Reshaping a nanobody against a Penicillium gag domain

A tryptophan sits on a helix of the target, amid acidic, basic and hydrophobic neighbours. That target is a retrotransposon gag domain-containing protein from Penicillium, possibly just one domain of it, and the binder is a nanobody. Every structure and binding effect here, however believable, is computed rather than measured.

Target sequence: MGDVTKEIFVSYTVFKKKLEQTFGDIDAARTAERRLNRLRQTGSASVYAAEFQQIISHLDFDDDTYIWLFERGLKEDVKDELIRVDRPDELHKIIELAVKFDNRLYKRKLQRRELRQGGSR

Starting nanobody: QVQLVESGGGVVQAGGSLRLSCAASGSISSIATMAWYRQAPGNVRRLVAAINSARNSINYEDSVRGRFTISRDNAENTVSLQMNSLKPEDTAIYYCNVITYDDRTGDFSFSWGQGTQVTVSS

Predicted complex (target, then binder):
């Protein structure tokens, strides 16, 4: 009661234990592996990255493995942009670059549409 | 599907050595990563050492660097972990992990061994 911090800590610990027991680490990890195998960027890289990060929260691989898996699922034009630069060794920085390049590619696509629509007038 | 057979675990005194081995068999396309992970009682599974052929890298957990050596025999599709200067905190179940990639379908597969116990007594 006067131990609000203690109650939060105990509740967090109990919640974590129940999550591990309820899902079963093997089943959750196998499900995450299957989802990751199918995950591809079909729209924006930021949506893809958010889904990727949610899936890997259930896995225990190293950063080099995650970088390789993340890059494999990107659209080819985003991959092409990543090849052209010195790439960081950290997953979160790779994600930032992928989102940056994807946004730039999308902006150029919109500019090309505007030129076509203006020309067809 | 890839099948993994782990061996080499056991009980050893602190300061001793063990060599773990993991042989991969079955439908093996291209091996992207071979690794060892470990799980101590009450803890999550954590990386010990990994060979990532796709990125040409070998990575070690900080606490094992200089004491453990991961190696791969591509002809036998075997990954080994030489563990020297063992400490009681190295006590855990050690798991072999292999990630393969199918060039034709673009699919990858995760394979885990059943685990081998390593116990280091003081």
């Amino acid at each position: 009661m006067g131990d609000v911090t203690k109650e939060i800590f105990v509740s967090y610990t109990v919640f974590k234990k129940k999550l591990e027991q309820t899902f079963g680490d093997i089943d959750a990890a196998r499900t995450a592996e299957r989802r990751l195998n199918r995950l591809r960027q079909t729209g924006s890289a930021s949506v893809y990255a958010a889904e990727f990060q949610q899936i890997i929260s259930h896995l225990d691989f190293d950063d080099d493995t995650y970088i390789w898996l993340f890059e494999r699922g990107l659209k080819e034009d985003v991959k092409d942009e990543l090849i052209r630069v010195d790439r960081p060794d950290e997953l979160h920085k790779i994600i930032e670059l992928a989102v940056k390049f994807d946004n730039r590619l999308y902006k150029r696509k919109l500019q090309r549409r505007e030129l076509r629509q203006g020309g067809s007038r | 599907q890839v099948q993994l057979v782990e061996s080499g675990g056991g009980v050893v005194q602190a300061g001793g050595s063990l060599r773990l081995s993991c042989a991969a068999s079955g439908s093996i396309s291209s091996i992207a990563t071979m690794a060892w992970y470990r799980q101590a009682p009450g803890n999550v599974r954590r990386l010990v050492a990994a060979i990532n052929s796709a990125r040409n890298s070998i990575n070690y957990e900080d606490s094992v660097r200089g004491r453990f050596t991961i190696s791969r025999d591509n002809a036998e599709n075997t990954v080994s972990l030489q563990m020297n200067s063992l400490k009681p905190e190295d006590t855990a179940i050690y798991y072999c992990n292999v990630i393969t990639y199918d060039d034709r379908t673009g699919d990858f597969s995760f394979s885990w061994g059943q685990g081998t116990q390593v116990t280091v007594s003081s």

Numbering runs sequentially along each chain, not by an antibody scheme. Substitutions are always in the nanobody, and their contact partners belong to the target. Each round builds on the current lead, initially the starting design, and is compared with it.

Q: Round 1 is Thr33Asp + Gly106Arg. In CDR1, Thr33 grazes the target's Thr65; in CDR3, the Gly106 backbone hydrogen-bonds to Arg72. What happens?

A: The modelled interface deteriorates, with no reliable placement of the binder. Each new charge may meet its like, aspartate near the target's Asp62 and arginine near Arg72.

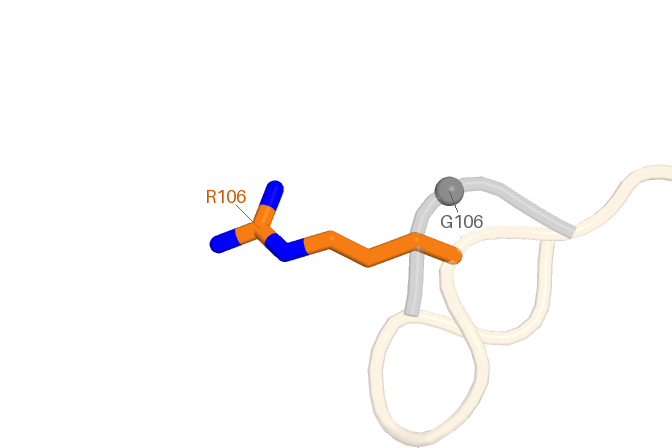
Gly106Arg is shown with the old residue in gray and the new in orange, while target residues, blue in these close-ups, are too distant to appear. Throughout, dashed lines are the polar contacts of just the one model drawn; the text follows the consensus of the predictions, so the two can differ.

Q: What about Thr33Asp + Ser57Asp + Asn59His? Besides Thr33's light contact, this changes two CDR2 residues that hydrogen-bond to the target's Asp64.

A: It comes out behind in the prediction, and its position is uncertain. Two more carboxylates near an acidic patch plausibly bring repulsion.

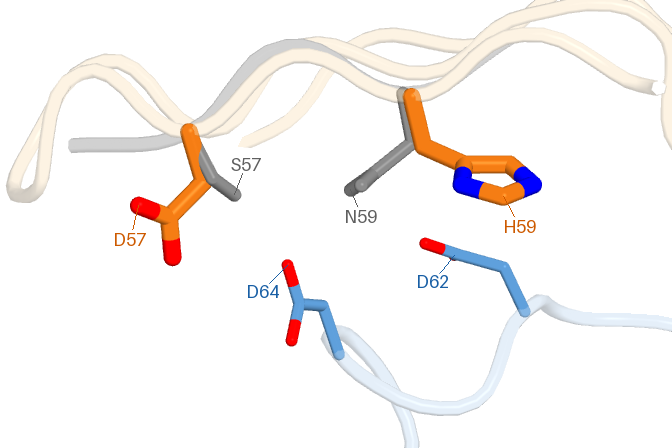
Asn59His and Ser57Asp are shown with the target's Asp62 and Asp64.

Q: Round 3 is Ser57Arg + Phe108Leu. Ser57 bonds to the target's Asp64, while Phe108 in CDR3 lies against Asn37, Trp68, Leu69 and Arg72. How does it fare?

A: This is a predicted loss, without a dependable pose. Arginine could complement Asp64 but may crowd it, and leucine may underfill the ring's space.

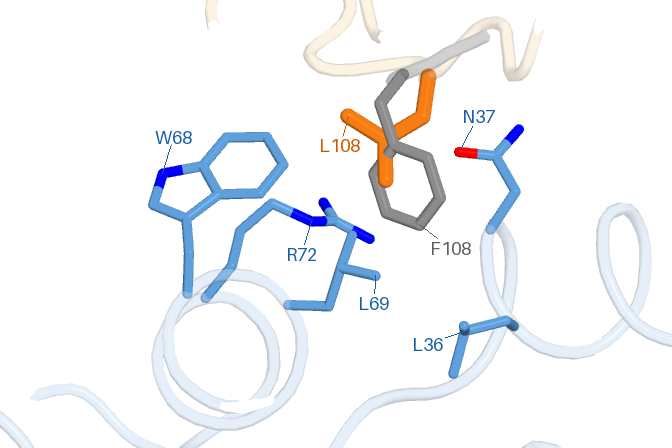
Phe108Leu is shown with the target's Leu36, Asn37, Trp68, Leu69 and Arg72.

Q: Next is Ala32Phe + Arg55Asp + Phe108Glu. Ala32 in CDR1 and Phe108 both touch the target's Trp68, and Arg55 in CDR2 forms a salt bridge with Asp64. What follows?

A: The trio is predicted to be deleterious, and no clear binding mode emerges. Likely liabilities are the reversed charge facing Asp64 and a carboxylate beside hydrophobic Trp68 and Leu69.

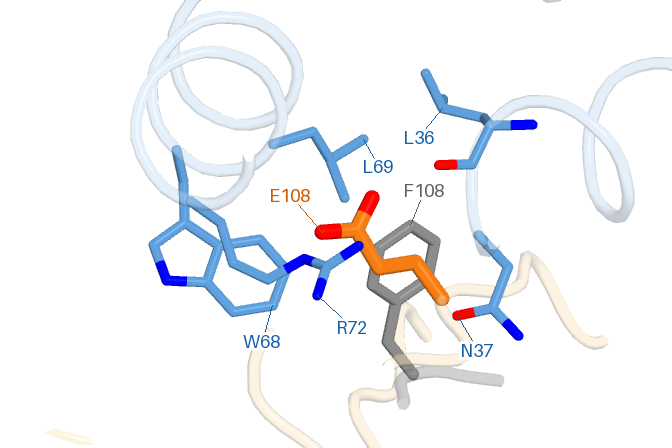
Phe108Glu is shown with the target's Leu36, Asn37, Trp68, Leu69 and Arg72.

Q: Round 5 is Thr33Val + Asp107Gly. Thr33 grazes the target's Thr65, and Asp107 in CDR3 brushes Asn37 and Arg40. What is the effect?

A: The modelled interface improves greatly, and this becomes the current lead. Both new residues make the same faint contacts, which leaves the gain unexplained. Glycine may let CDR3 settle more easily, but neither substitution is tested alone.

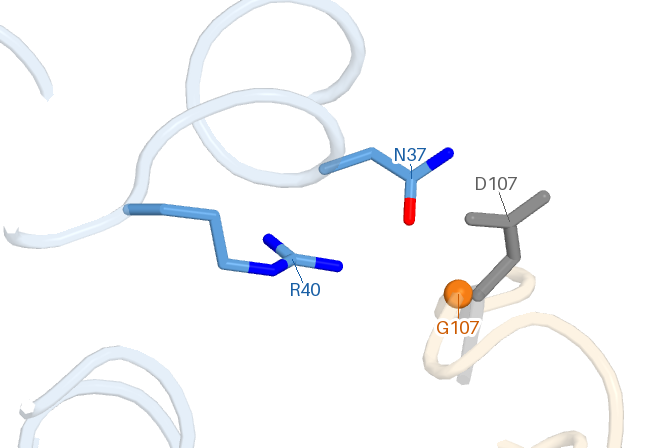
Asp107Gly is shown with the target's Asn37 and Arg40.

Q: Consider Val33Leu + Asn52Arg + Ile99Gly. Val33 skims the target's Thr65, Asn52 in CDR2 hydrogen-bonds to the Asp64 backbone, and Ile99 in CDR3 rests against Phe61. Better or worse?

A: A large predicted loss results, with no trustworthy pose. Glycine removes a hydrophobic side chain from beside Phe61, and arginine may not fit asparagine's place.

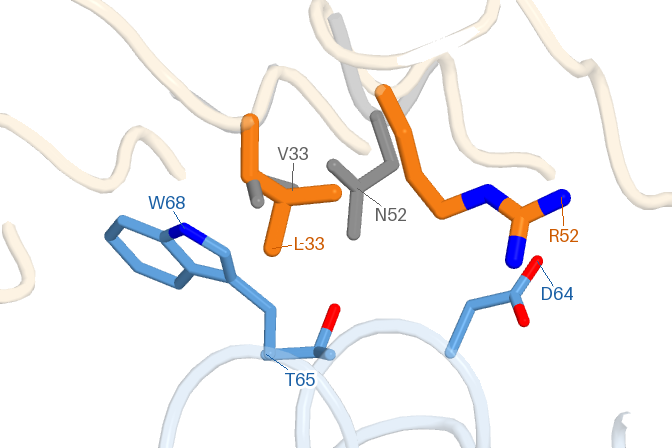
Asn52Arg and Val33Leu are shown with the target's Asp64, Thr65 and Trp68.

Q: Round 7 is Arg55Ser + Asn59Pro + Phe110His. Arg55 pairs with the target's Asp64, Asn59 now bonds to Asp62 and Asp64, and Phe110 in CDR3 contacts Glu33, Phe61 and Leu69. What happens?

A: The variant falls far behind in the prediction and cannot be placed confidently. Serine cannot form the salt bridge, proline donates no hydrogen bonds, and histidine is more polar than phenylalanine; any could contribute.

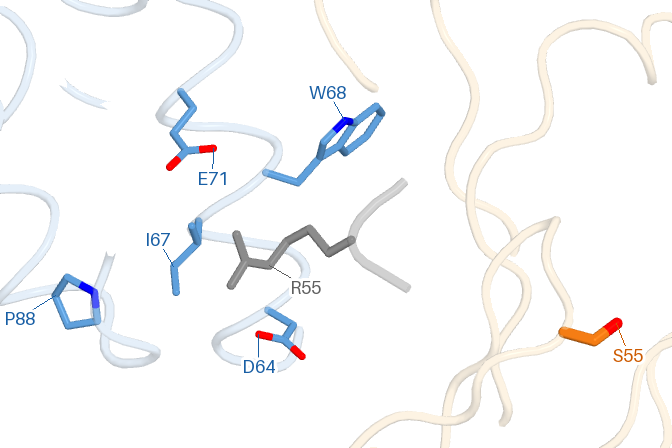
Arg55Ser is shown with the target's Asp64, Ile67, Trp68, Glu71 and Pro88.

Q: How does Arg55Ile + Tyr101Gln compare? Arg55 touches the target's Asp64, Ile67 and Trp68, with Arg87's like charge nearby. Tyr101 in CDR3 lies against Trp68 and Arg72, hydrogen-bonding to the latter.

A: The pair is predicted to be deleterious. Ile55 still touches Asp64 and Trp68 but loses the salt bridge and Ile67. Gln101 keeps Trp68 and the hydrogen bond but no longer rests against Arg72, and the binder's Phe110 leaves Leu69. These losses apparently outweigh any relief from Arg87.

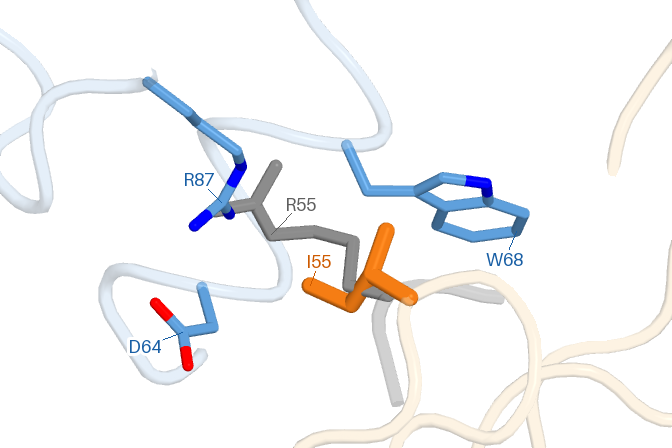
Arg55Ile is shown with the target's Asp64, Trp68 and Arg87.

Q: Round 9 is Val33Leu + Tyr101Phe, changing a light contact with the target's Thr65 and the ring against Trp68 and Arg72. What is expected?

A: The modelled interface deteriorates sharply, leaving the pose uncertain. Phenylalanine lacks the hydroxyl for bonding to Arg72, and leucine branches differently from valine, but the contacts do not identify a cause.

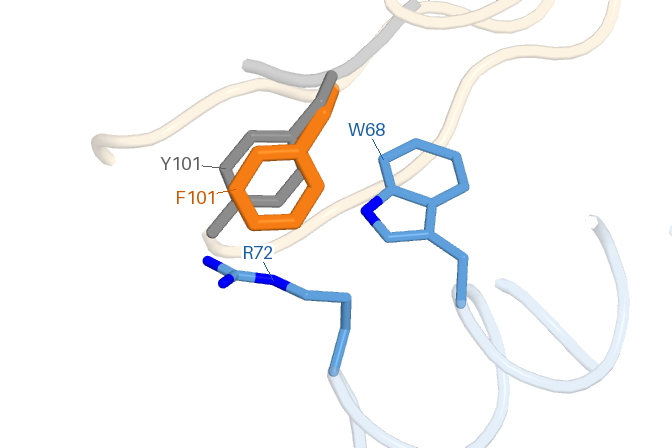
Tyr101Phe is shown with the target's Trp68 and Arg72.

Q: And Phe108Tyr + Phe110Met? The first ring meets the target's Trp68, Leu69 and Arg72, the second Glu33, Phe61 and Leu69.

A: It comes out far behind in the prediction, with no settled placement. The added hydroxyl may lack room, or flexible methionine may replace a flat ring poorly.

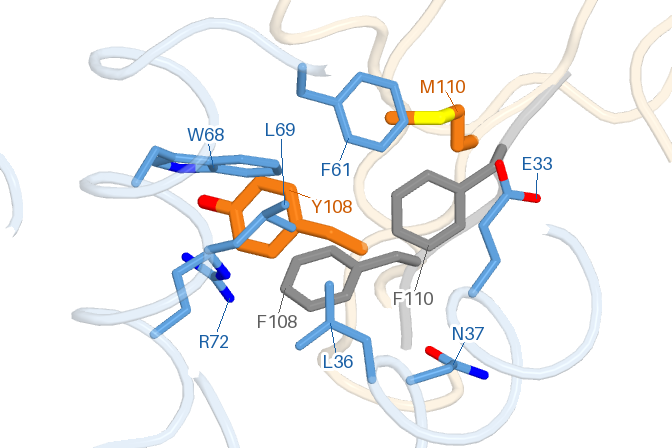
Phe108Tyr and Phe110Met are shown with the target's Glu33, Leu36, Asn37, Phe61, Trp68, Leu69 and Arg72.

Q: Round 11 is Arg55Ile + Gly106Asp + Phe110His. Arg55 pairs with the target's Asp64, the Gly106 backbone now bonds to Arg40, and Phe110 touches Phe61 and Leu69. What results?

A: The predicted loss is large and the binding mode unresolved. Beyond removing the salt bridge and altering the ring, the set may strain a loop that relies on glycine's flexibility.

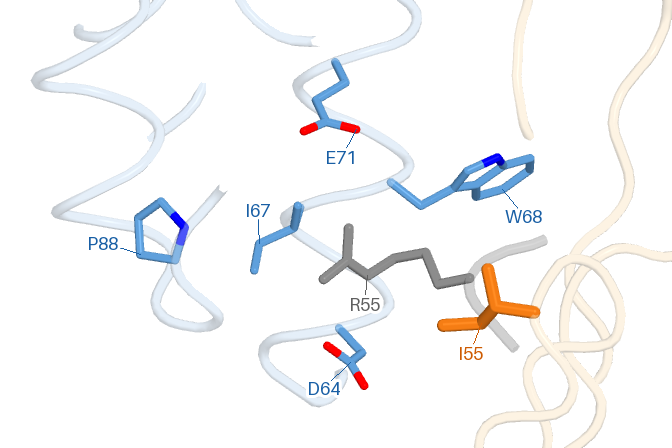
Arg55Ile is shown with the target's Asp64, Ile67, Trp68, Glu71 and Pro88.

Q: What does Gly107Pro + Phe110Leu do? Gly107 brushes the target's Asn37 and Arg40, while Phe110 lies against Glu33, Phe61 and Leu69.

A: It is predicted to be strongly deleterious, and no reliable pose is found. Proline may constrain CDR3 awkwardly, and leucine offers less surface than the ring.

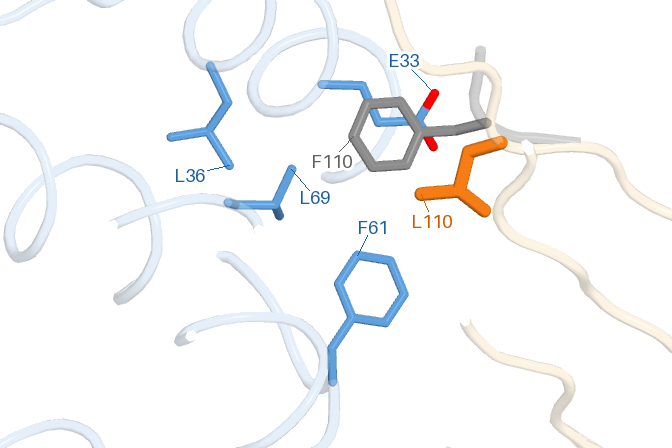
Phe110Leu is shown with the target's Glu33, Leu36, Phe61 and Leu69.

Q: Round 13 is Ser57Arg + Asp103Leu + Phe110Leu. Ser57 bonds to the target's Asp64, Asp103 in CDR3 grazes Arg72, and Phe110 sits by Phe61. How does it fare?

A: Here the modelled interface deteriorates badly, without a credible placement. Losing Phe110 is a recurring suspect, though crowding at 57 or losing an acid near Arg72 could also matter.

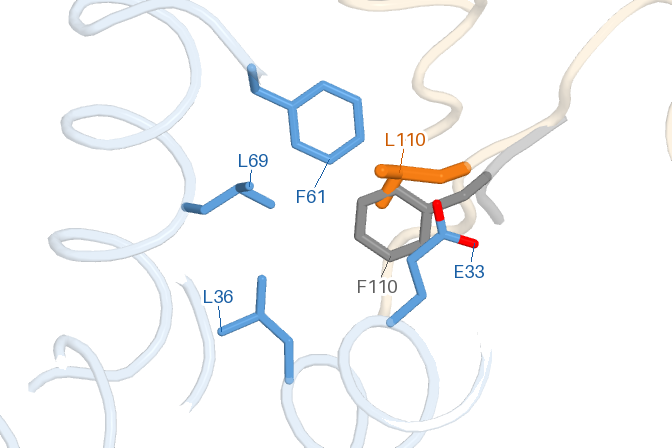
Phe110Leu is shown beside the target's Glu33, Leu36, Phe61 and Leu69.

Q: Now take Val33Arg + Asn59Thr + Tyr101Phe. Val33 skims the target's Thr65, Asn59 bonds to Asp62 and Asp64, and Tyr101 meets Trp68 and Arg72. What happens?

A: This is a predicted gain and becomes the current lead. Arg33 forms a salt bridge with Asp62, hydrogen-bonds to Thr65 and touches Phe61. Thr59 rests against Asp62 without the old hydrogen bonds, and Phe101 keeps both partners but not its bond. Elsewhere, the binder's Leu47 gains a backbone hydrogen bond to Asp60, Ser57 nestles against Asp64, and Phe110 loses Leu69. Charge complementarity plausibly helps, though no substitution is isolated. Phe101's presence here casts suspicion on Leu33 in round 9.

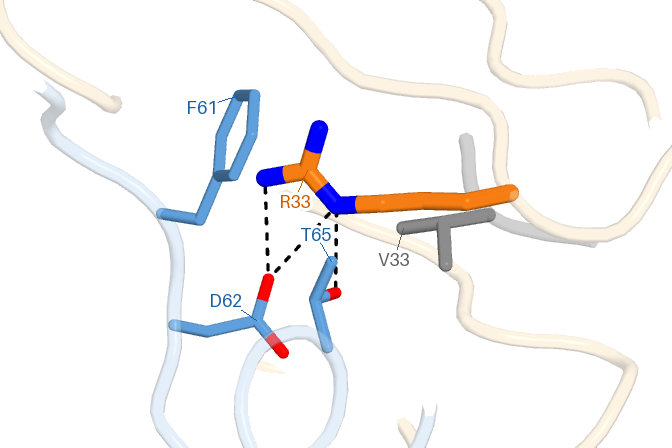
Val33Arg is shown with the target's Phe61, Asp62 and Thr65.

Q: Round 15 is Ile31Leu + Ala32Asp, both in CDR1. Ile31 has no steady target contact, and Ala32 touches the target's Trp68. What is the effect?

A: The pair comes out ahead in the prediction and is kept. Leu31 still has no steady partner, and Asp32 stays against Trp68. The binder's Ile99 now reaches Trp68, while Arg33 loses Phe61. A small repositioning may help, but the contacts give no clear explanation.

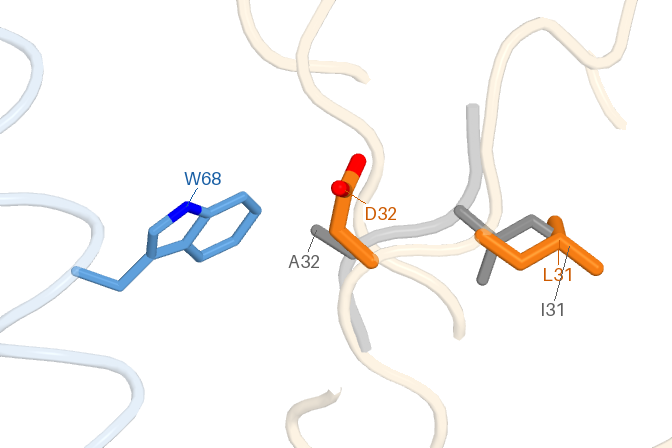
Ala32Asp and Ile31Leu are shown with the target's Trp68.

This design is the best overall, far ahead of the start in the prediction and with a confidently modelled interface. It carries Ile31Leu + Ala32Asp + Thr33Arg + Asn59Thr + Tyr101Phe + Asp107Gly.

Final nanobody: QVQLVESGGGVVQAGGSLRLSCAASGSISSLDRMAWYRQAPGNVRRLVAAINSARNSITYEDSVRGRFTISRDNAENTVSLQMNSLKPEDTAIYYCNVITFDDRTGGFSFSWGQGTQVTVSS

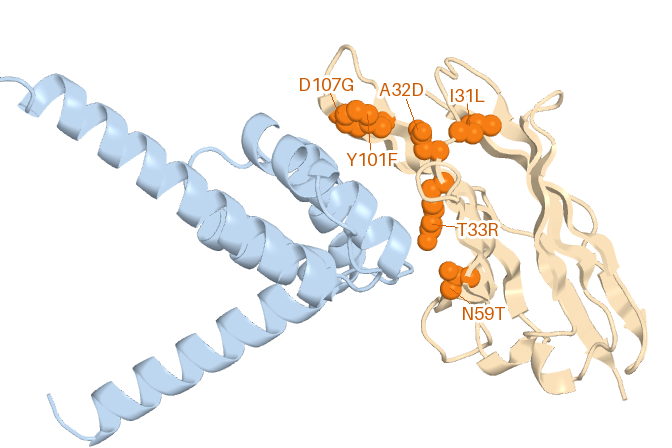
The final complex has the target in pale blue, the binder in pale orange and side chains differing from the start as orange spheres.

The predictions favor covering the target's Trp68, Leu69, Arg72 and Phe61 with hydrophobic side chains: the binder's Ile99 and aromatic rings at 101, 108 and 110, supported by framework Tyr37. The target's acidic Asp62 and Asp64 suit arginines at binder positions 33 and 55, with small polar residues at 52, 57 and 59. Glycines at 106 and 107 suit the stretch facing the target's Asn37 and Arg40.

The predictions disfavor new acids facing that acidic pair, leucine at 33, arginine at 57, and replacing Arg55, Phe108 or Phe110. Because substitutions always come in groups, these preferences are inferences from combinations.